Biochemist: The target is a TIGR03066 family protein from Gemmataceae, possibly just one domain of it: MSRLFSLSLLILSLSTAITLAQEKLDPKKLLGKWEPVDSKLTNLTLEFADKGKWTLTVEIMGKTEKAEGTYKLDGNKLEVTIAFAGQEQKEVLTVKKLTDTEFVTTDSKGKDEAFRRKK

The starting binder is a nanobody: QVQLQESGGGLVQAGGSLRLSCAASGSIKLVLFTTWYRQAPGKQREWVATMFRSGDTDYASSVEGRFTLSRDNAKNTVYLQMNSLKPEDTAVYYCNLRRGITTYWGQGTQVTVSS

How does it sit?

Structural biologist: Its three CDR loops lie against the target's strands. In CDR3, I101 reaches a hydrophobic pocket lined by target L46, W54, V80 and L93, while R98 and R99 pair with target E113 and E91. CDR1 covers target L44, V58 and F84, and CDR2 meets target I60 and E65. Numbering is sequential along each chain, not an antibody scheme. Every structure and outcome here is computed, and none is measured.

Biochemist: What does L32->D in CDR1 do?

Structural biologist: It is predicted to be deleterious. Leucine rests against target E65, K66 and A67, whereas aspartate only grazes A67. The likely costs are lost nonpolar contact and a negative charge near target E65.

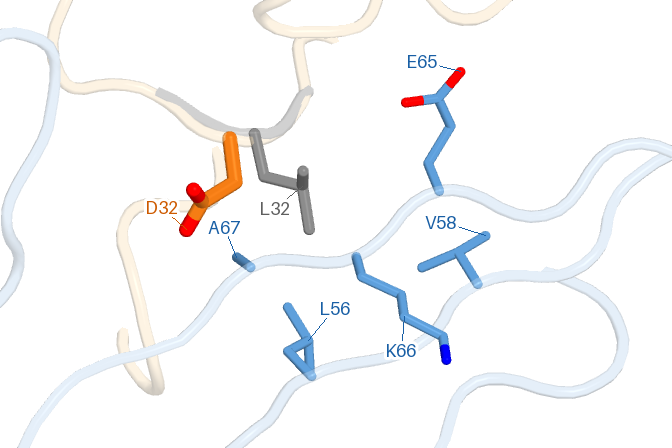
L32->D near target E65, K66 and A67, with the old side chain gray, the new one orange and target residues blue. Throughout, dashed lines are the polar contacts of just the one model drawn; the description keeps to bonds found in a majority of the models.

Biochemist: And K29->Q, in the same loop?

Structural biologist: That is predicted to be neutral. Lysine hardly reaches target Q87, and glutamine hydrogen-bonds to it, perhaps gaining little over bonding with water. The parent, meaning the best design so far, stays.

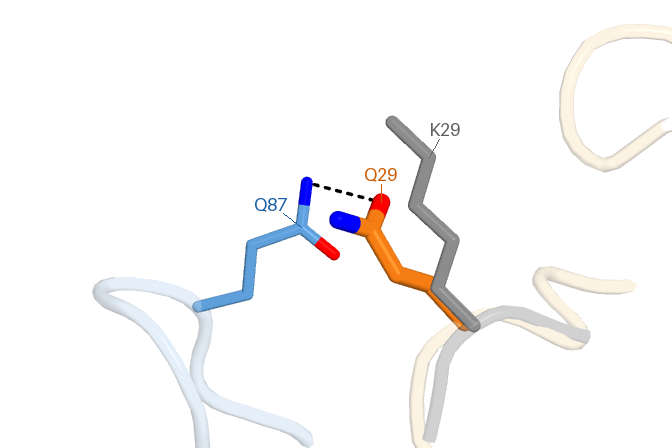
K29->Q beside target Q87.

Biochemist: What about G100->K in CDR3?

Structural biologist: It ranks far lower. Glycine sits lightly by target W54, L56 and I82. Lysine pushes in among target W54, V80 and I82 and forms a salt bridge with E91. Crowding and a partly buried charge may outweigh those new contacts.

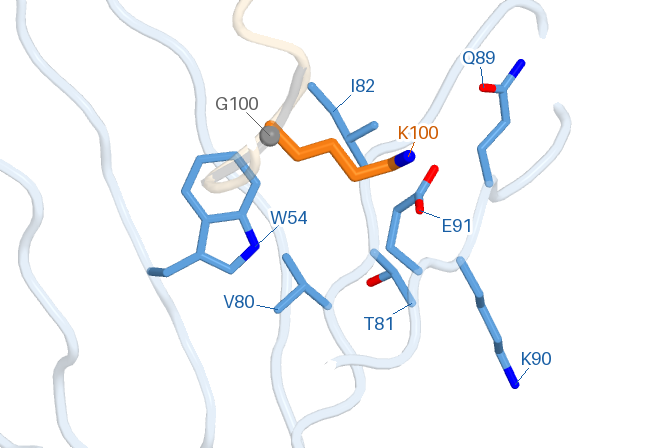
G100->K among target W54, V80, I82 and E91.

Biochemist: How does F33->W in CDR1 fare?

Structural biologist: The edit is computed to be unfavorable. Tryptophan keeps phenylalanine's contacts with target L44 and V58 and adds L56, but binder T103 loses a hydrogen bond to target E113. The larger ring may nudge its neighbors out of place.

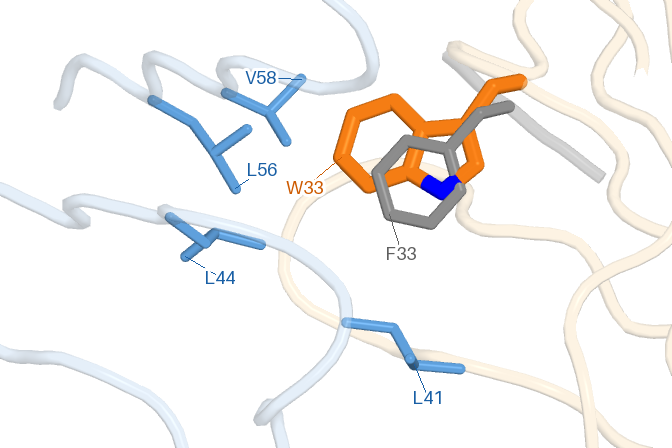
F33->W with target L44, L56 and V58.

Biochemist: And F52->L in CDR2?

Structural biologist: This ranks higher and becomes the parent. Both side chains lie against target I60 and E65, so the contacts don't explain the gain. Leucine may simply fit there more comfortably.

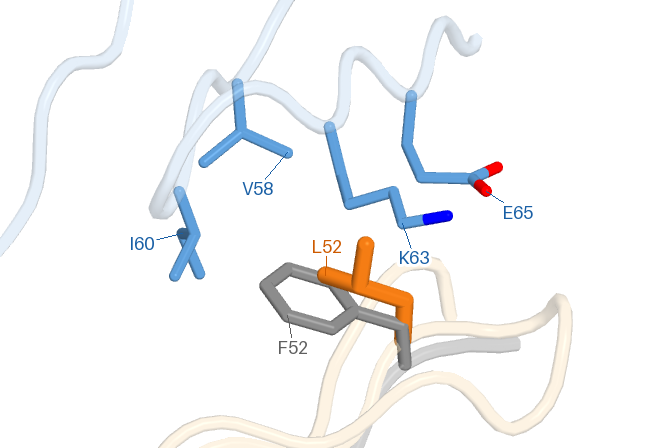
F52->L beside target I60 and E65.

Biochemist: What happens with I101->Y in the pocket?

Structural biologist: The design ranks lower. Tyrosine reaches target F48, F103 and F115 and hydrogen-bonds to T105, but gives up isoleucine's contacts with W54 and V80. Binder R98 also loses its salt bridge to target E113, suggesting that the ring shifts the loop.

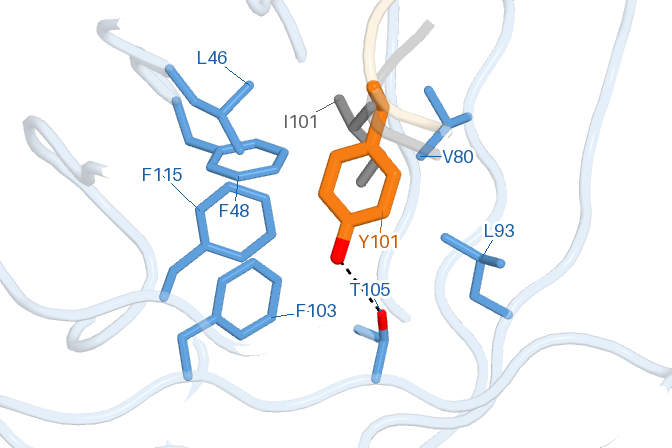
I101->Y among target L46, F48, L93, F103, T105 and F115.

Biochemist: What about L32->Y?

Structural biologist: It is predicted to be strongly deleterious. Tyrosine leaves target V58 and E65 for I82, and binder R53 loses its hydrogen bond to the backbone of target K66. With the aspartate result, this suggests a site suited to a medium nonpolar side chain.

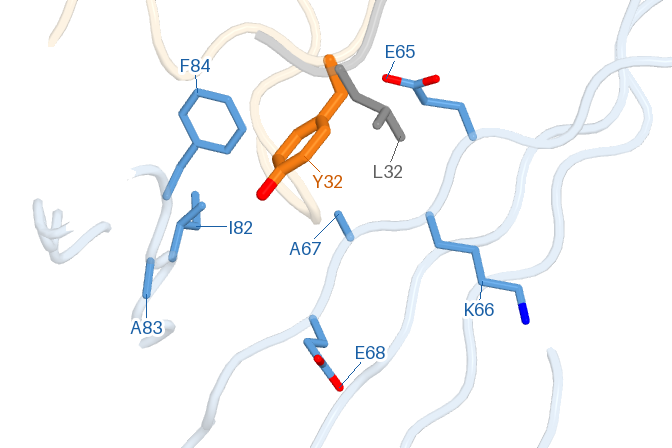
L32->Y near target E65, K66, A67 and I82.

Biochemist: And F33->Q + L52->P + G100->D together?

Structural biologist: They rank far lower. Q33 trades target T42, L44 and V58 for I60, while P52 keeps leucine's partners. D100 brings a negative charge close to target E91. Lost hydrophobic contact and repulsion are both plausible, but the edits can't be separated.

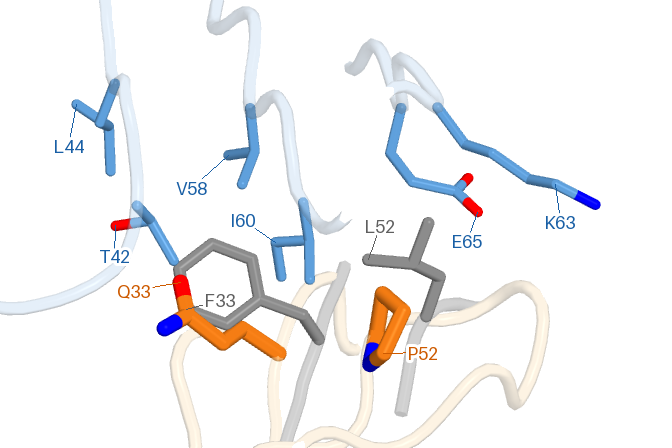
F33->Q + L52->P with target T42, L44, V58, I60 and E65.

Biochemist: How about L52->N + G100->Y + T102->D?

Structural biologist: That set is computed to be highly unfavorable. N52 loses target I60, and D102 loses even threonine's faint contacts near acidic target D107 and E113. Y100 fills the space by target W54, V80 and I82 and hydrogen-bonds to E91. Blame is uncertain, though every replacement of G100 has accompanied a large drop.

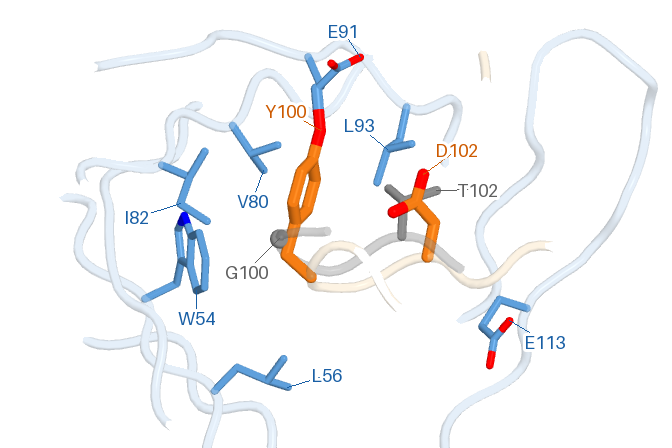
G100->Y + T102->D with target W54, V80, I82, E91 and E113.

Biochemist: What does T102->R do in CDR3?

Structural biologist: It is predicted to be beneficial, and is carried forward. Threonine only skims target L93, D107 and E113. Arginine lies along them, forms a salt bridge with D107, and hydrogen-bonds to target T105 and the backbones of T105 and K111. Its reach and positive charge appear to suit this acidic patch.

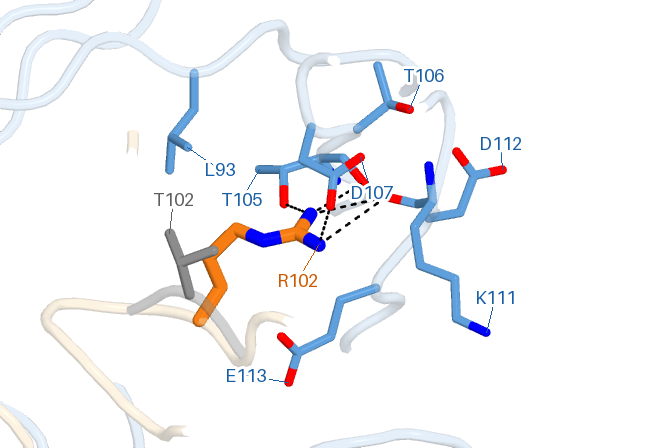
T102->R with target L93, T105, D107, K111 and E113.

Biochemist: And L30->G in CDR1?

Structural biologist: The ranking is about level, so the parent stays. Leucine covers target I82, F84 and Q89, whereas glycine just brushes F84. New contacts elsewhere, including binder Y37 and W47 against target L41, may compensate.

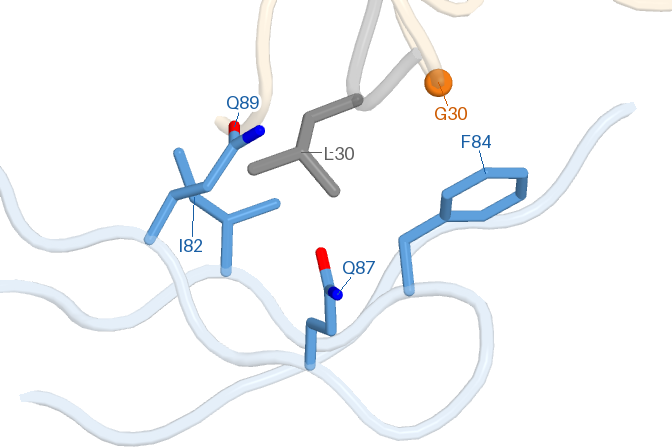
L30->G near target I82, F84 and Q89.

Biochemist: What of L52->S + R53->K + R102->Q?

Structural biologist: Together they rank lower. S52 gains a hydrogen bond to target E65 but loses M61 and K63. K53 loses target F84 and the bond to the K66 backbone. Q102 keeps only target L93, without arginine's polar network. Any of these losses could contribute.

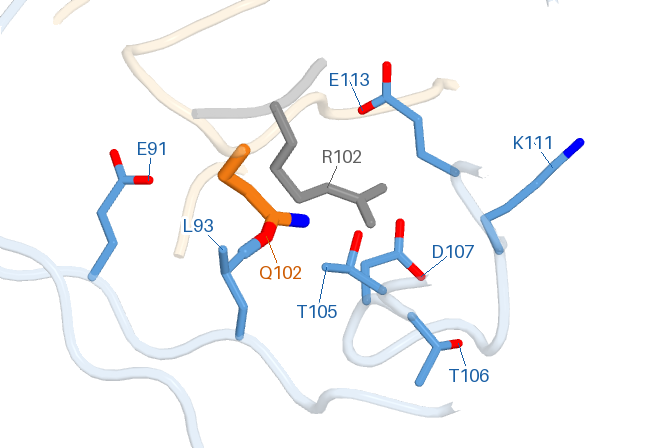
R102->Q with target L93, T105, D107, K111 and E113.

Biochemist: And V31->A + R98->Y + T103->G?

Structural biologist: The combination is computed to be favorable and becomes the parent. Y98 replaces arginine's salt bridge to target E113 with a hydrogen bond and lays its ring against target L44 and L56. G103 gives up a backbone hydrogen bond to target E113, and position 31 has no lasting contact either way. Tyrosine seems suited to this mixed nonpolar and acidic surface, but no edit is tested alone.

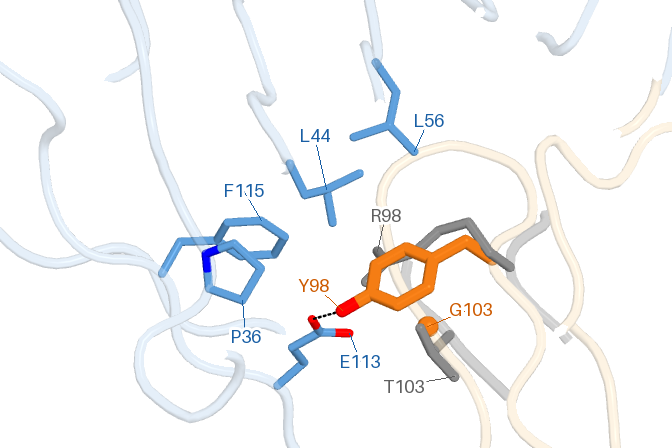
R98->Y + T103->G near target L44, L56 and E113.

Biochemist: How does I28->L + K29->S + T34->V fare in CDR1?

Structural biologist: It is predicted to be neutral and isn't kept. S29 exchanges lysine's contact with target F84 for a hydrogen bond to Q87, apparently an even trade. Positions 28 and 34 stay clear of the target.

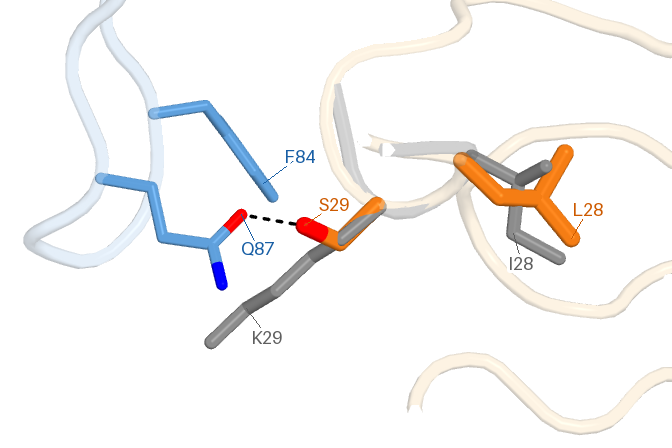
I28->L + K29->S near target F84 and Q87.

Biochemist: What about L52->F + D58->A + Y98->L?

Structural biologist: That design ranks far lower. F52 adds target K63 but undoes an earlier gain, and A58 largely lets go of target M61. L98 still meets target L44 and L56 but cannot hydrogen-bond to E113 as tyrosine does. Each edit's share is unknown.

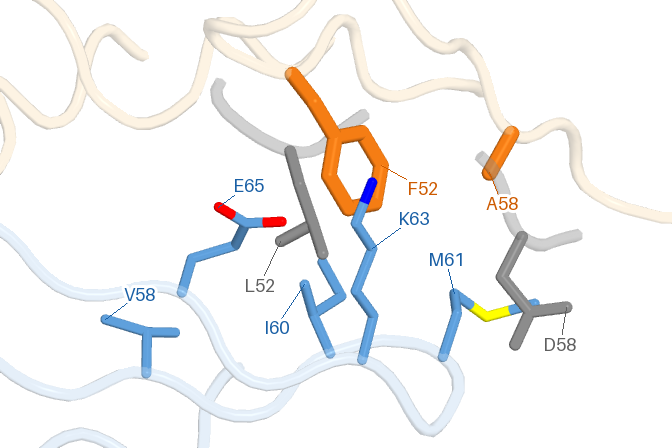
L52->F + D58->A with target I60, M61, K63 and E65.

Biochemist: And I28->L alone?

Structural biologist: It leaves the ranking essentially unchanged, and the parent stands. Neither side chain makes lasting contact with the target, which probably explains the indifference.

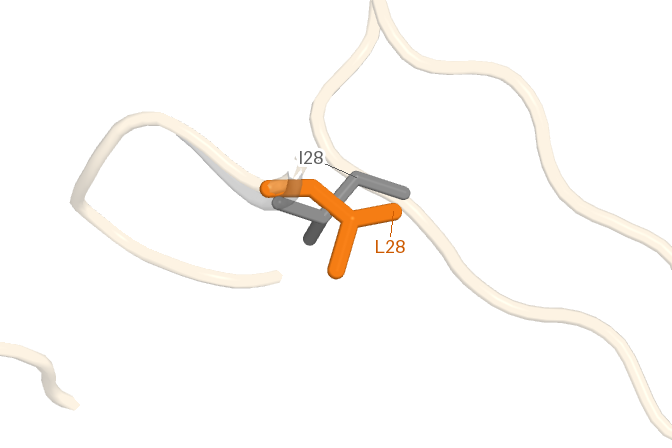
I28->L, with no target residue near enough to draw.

Biochemist: What does L52->K do?

Structural biologist: A strongly deleterious effect is predicted. Lysine touches target I60 and E65 as leucine does, but forms no salt bridge with E65. Binder D56 loses its own salt bridge to target K63. A positive charge may sit poorly beside hydrophobic I60 and near that lysine.

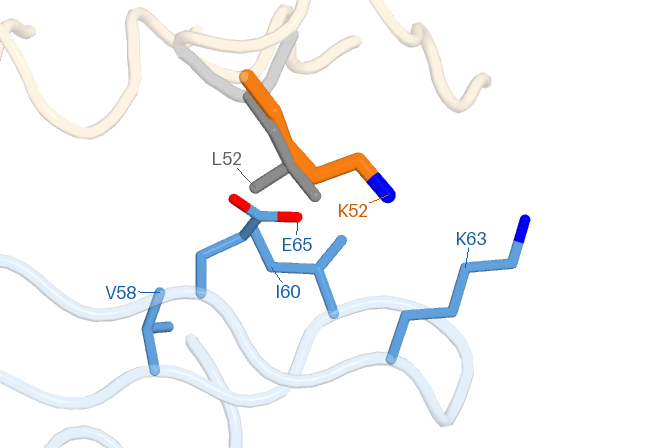
L52->K with target I60, K63 and E65.

Biochemist: How about I101->T + R102->Y + Y104->F?

Structural biologist: These are computed to be very unfavorable. T101 keeps target L46 and W54 but loses F48, V80, L93 and F103. Y102 lacks arginine's hydrogen bonds to target T105 and K111, and F104 loses target D107. An underfilled pocket and missing polar anchors may both matter.

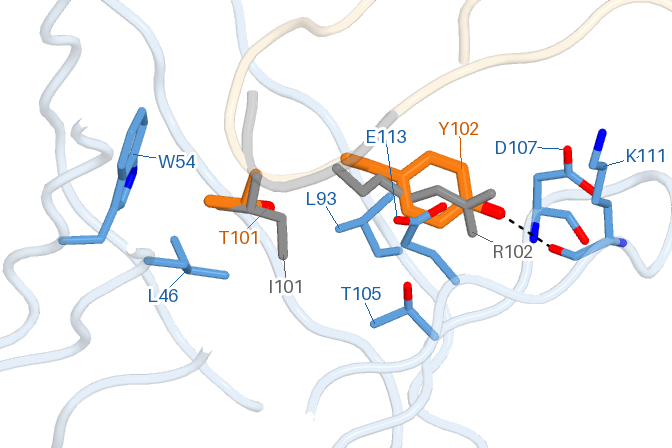
I101->T + R102->Y with target L46, W54, L93, T105 and K111.

Biochemist: And I101->S + G103->D + Y104->N?

Structural biologist: The design ranks far lower, and the binder shifts on the target. S101 all but vacates the pocket, D103 moves from grazing target E113 to grazing K111, and N104 loses target D107. Losing the hydrophobic anchor could explain the shift, though it isn't isolated here.

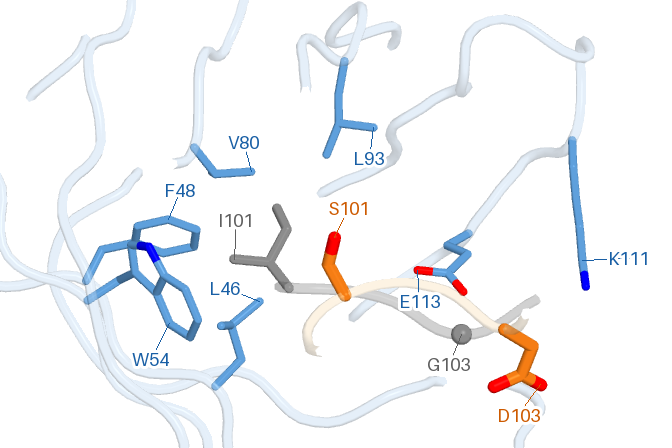
I101->S + G103->D with target L46, F48, W54, K111 and E113.

Biochemist: Which design is best overall?

Structural biologist: The one carrying V31->A + F52->L + R98->Y + T102->R + T103->G. It ranks far higher than the start, and its interface is predicted with confidence.

Its sequence is: QVQLQESGGGLVQAGGSLRLSCAASGSIKLALFTTWYRQAPGKQREWVATMLRSGDTDYASSVEGRFTLSRDNAKNTVYLQMNSLKPEDTAVYYCNLYRGIRGYWGQGTQVTVSS

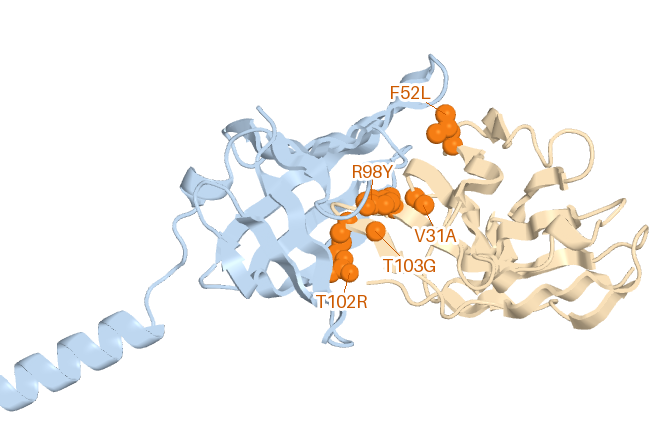
The final complex, with the target pale blue, the binder pale orange and side chains that differ from the start as orange spheres.

Biochemist: So what does this target want from a binder?

Structural biologist: The predictions favor a CDR3 with isoleucine at 101, filling the pocket around target L46, W54, V80 and L93, and glycine beside it at 100. They favor arginine at 102, reaching target T105 and K111 near acidic D107 and E113. Tyrosine at 98 appears to suit target L44, L56 and E113, although that evidence comes from combined edits.

In the other loops, they favor moderately sized hydrophobic side chains: leucine at 32 by target V58 and A67, phenylalanine at 33 over target L44 and V58, and leucine at 52 against target I60. Binder positions 28 to 30 tolerate the edits tried.

They disfavor larger rings at 32, 33 and 101, aspartate at 32, lysine at 52 and, probably, any side chain at 100 or a small polar one at 101. Extra contacts are a poor guide when they come with crowding or a buried charge.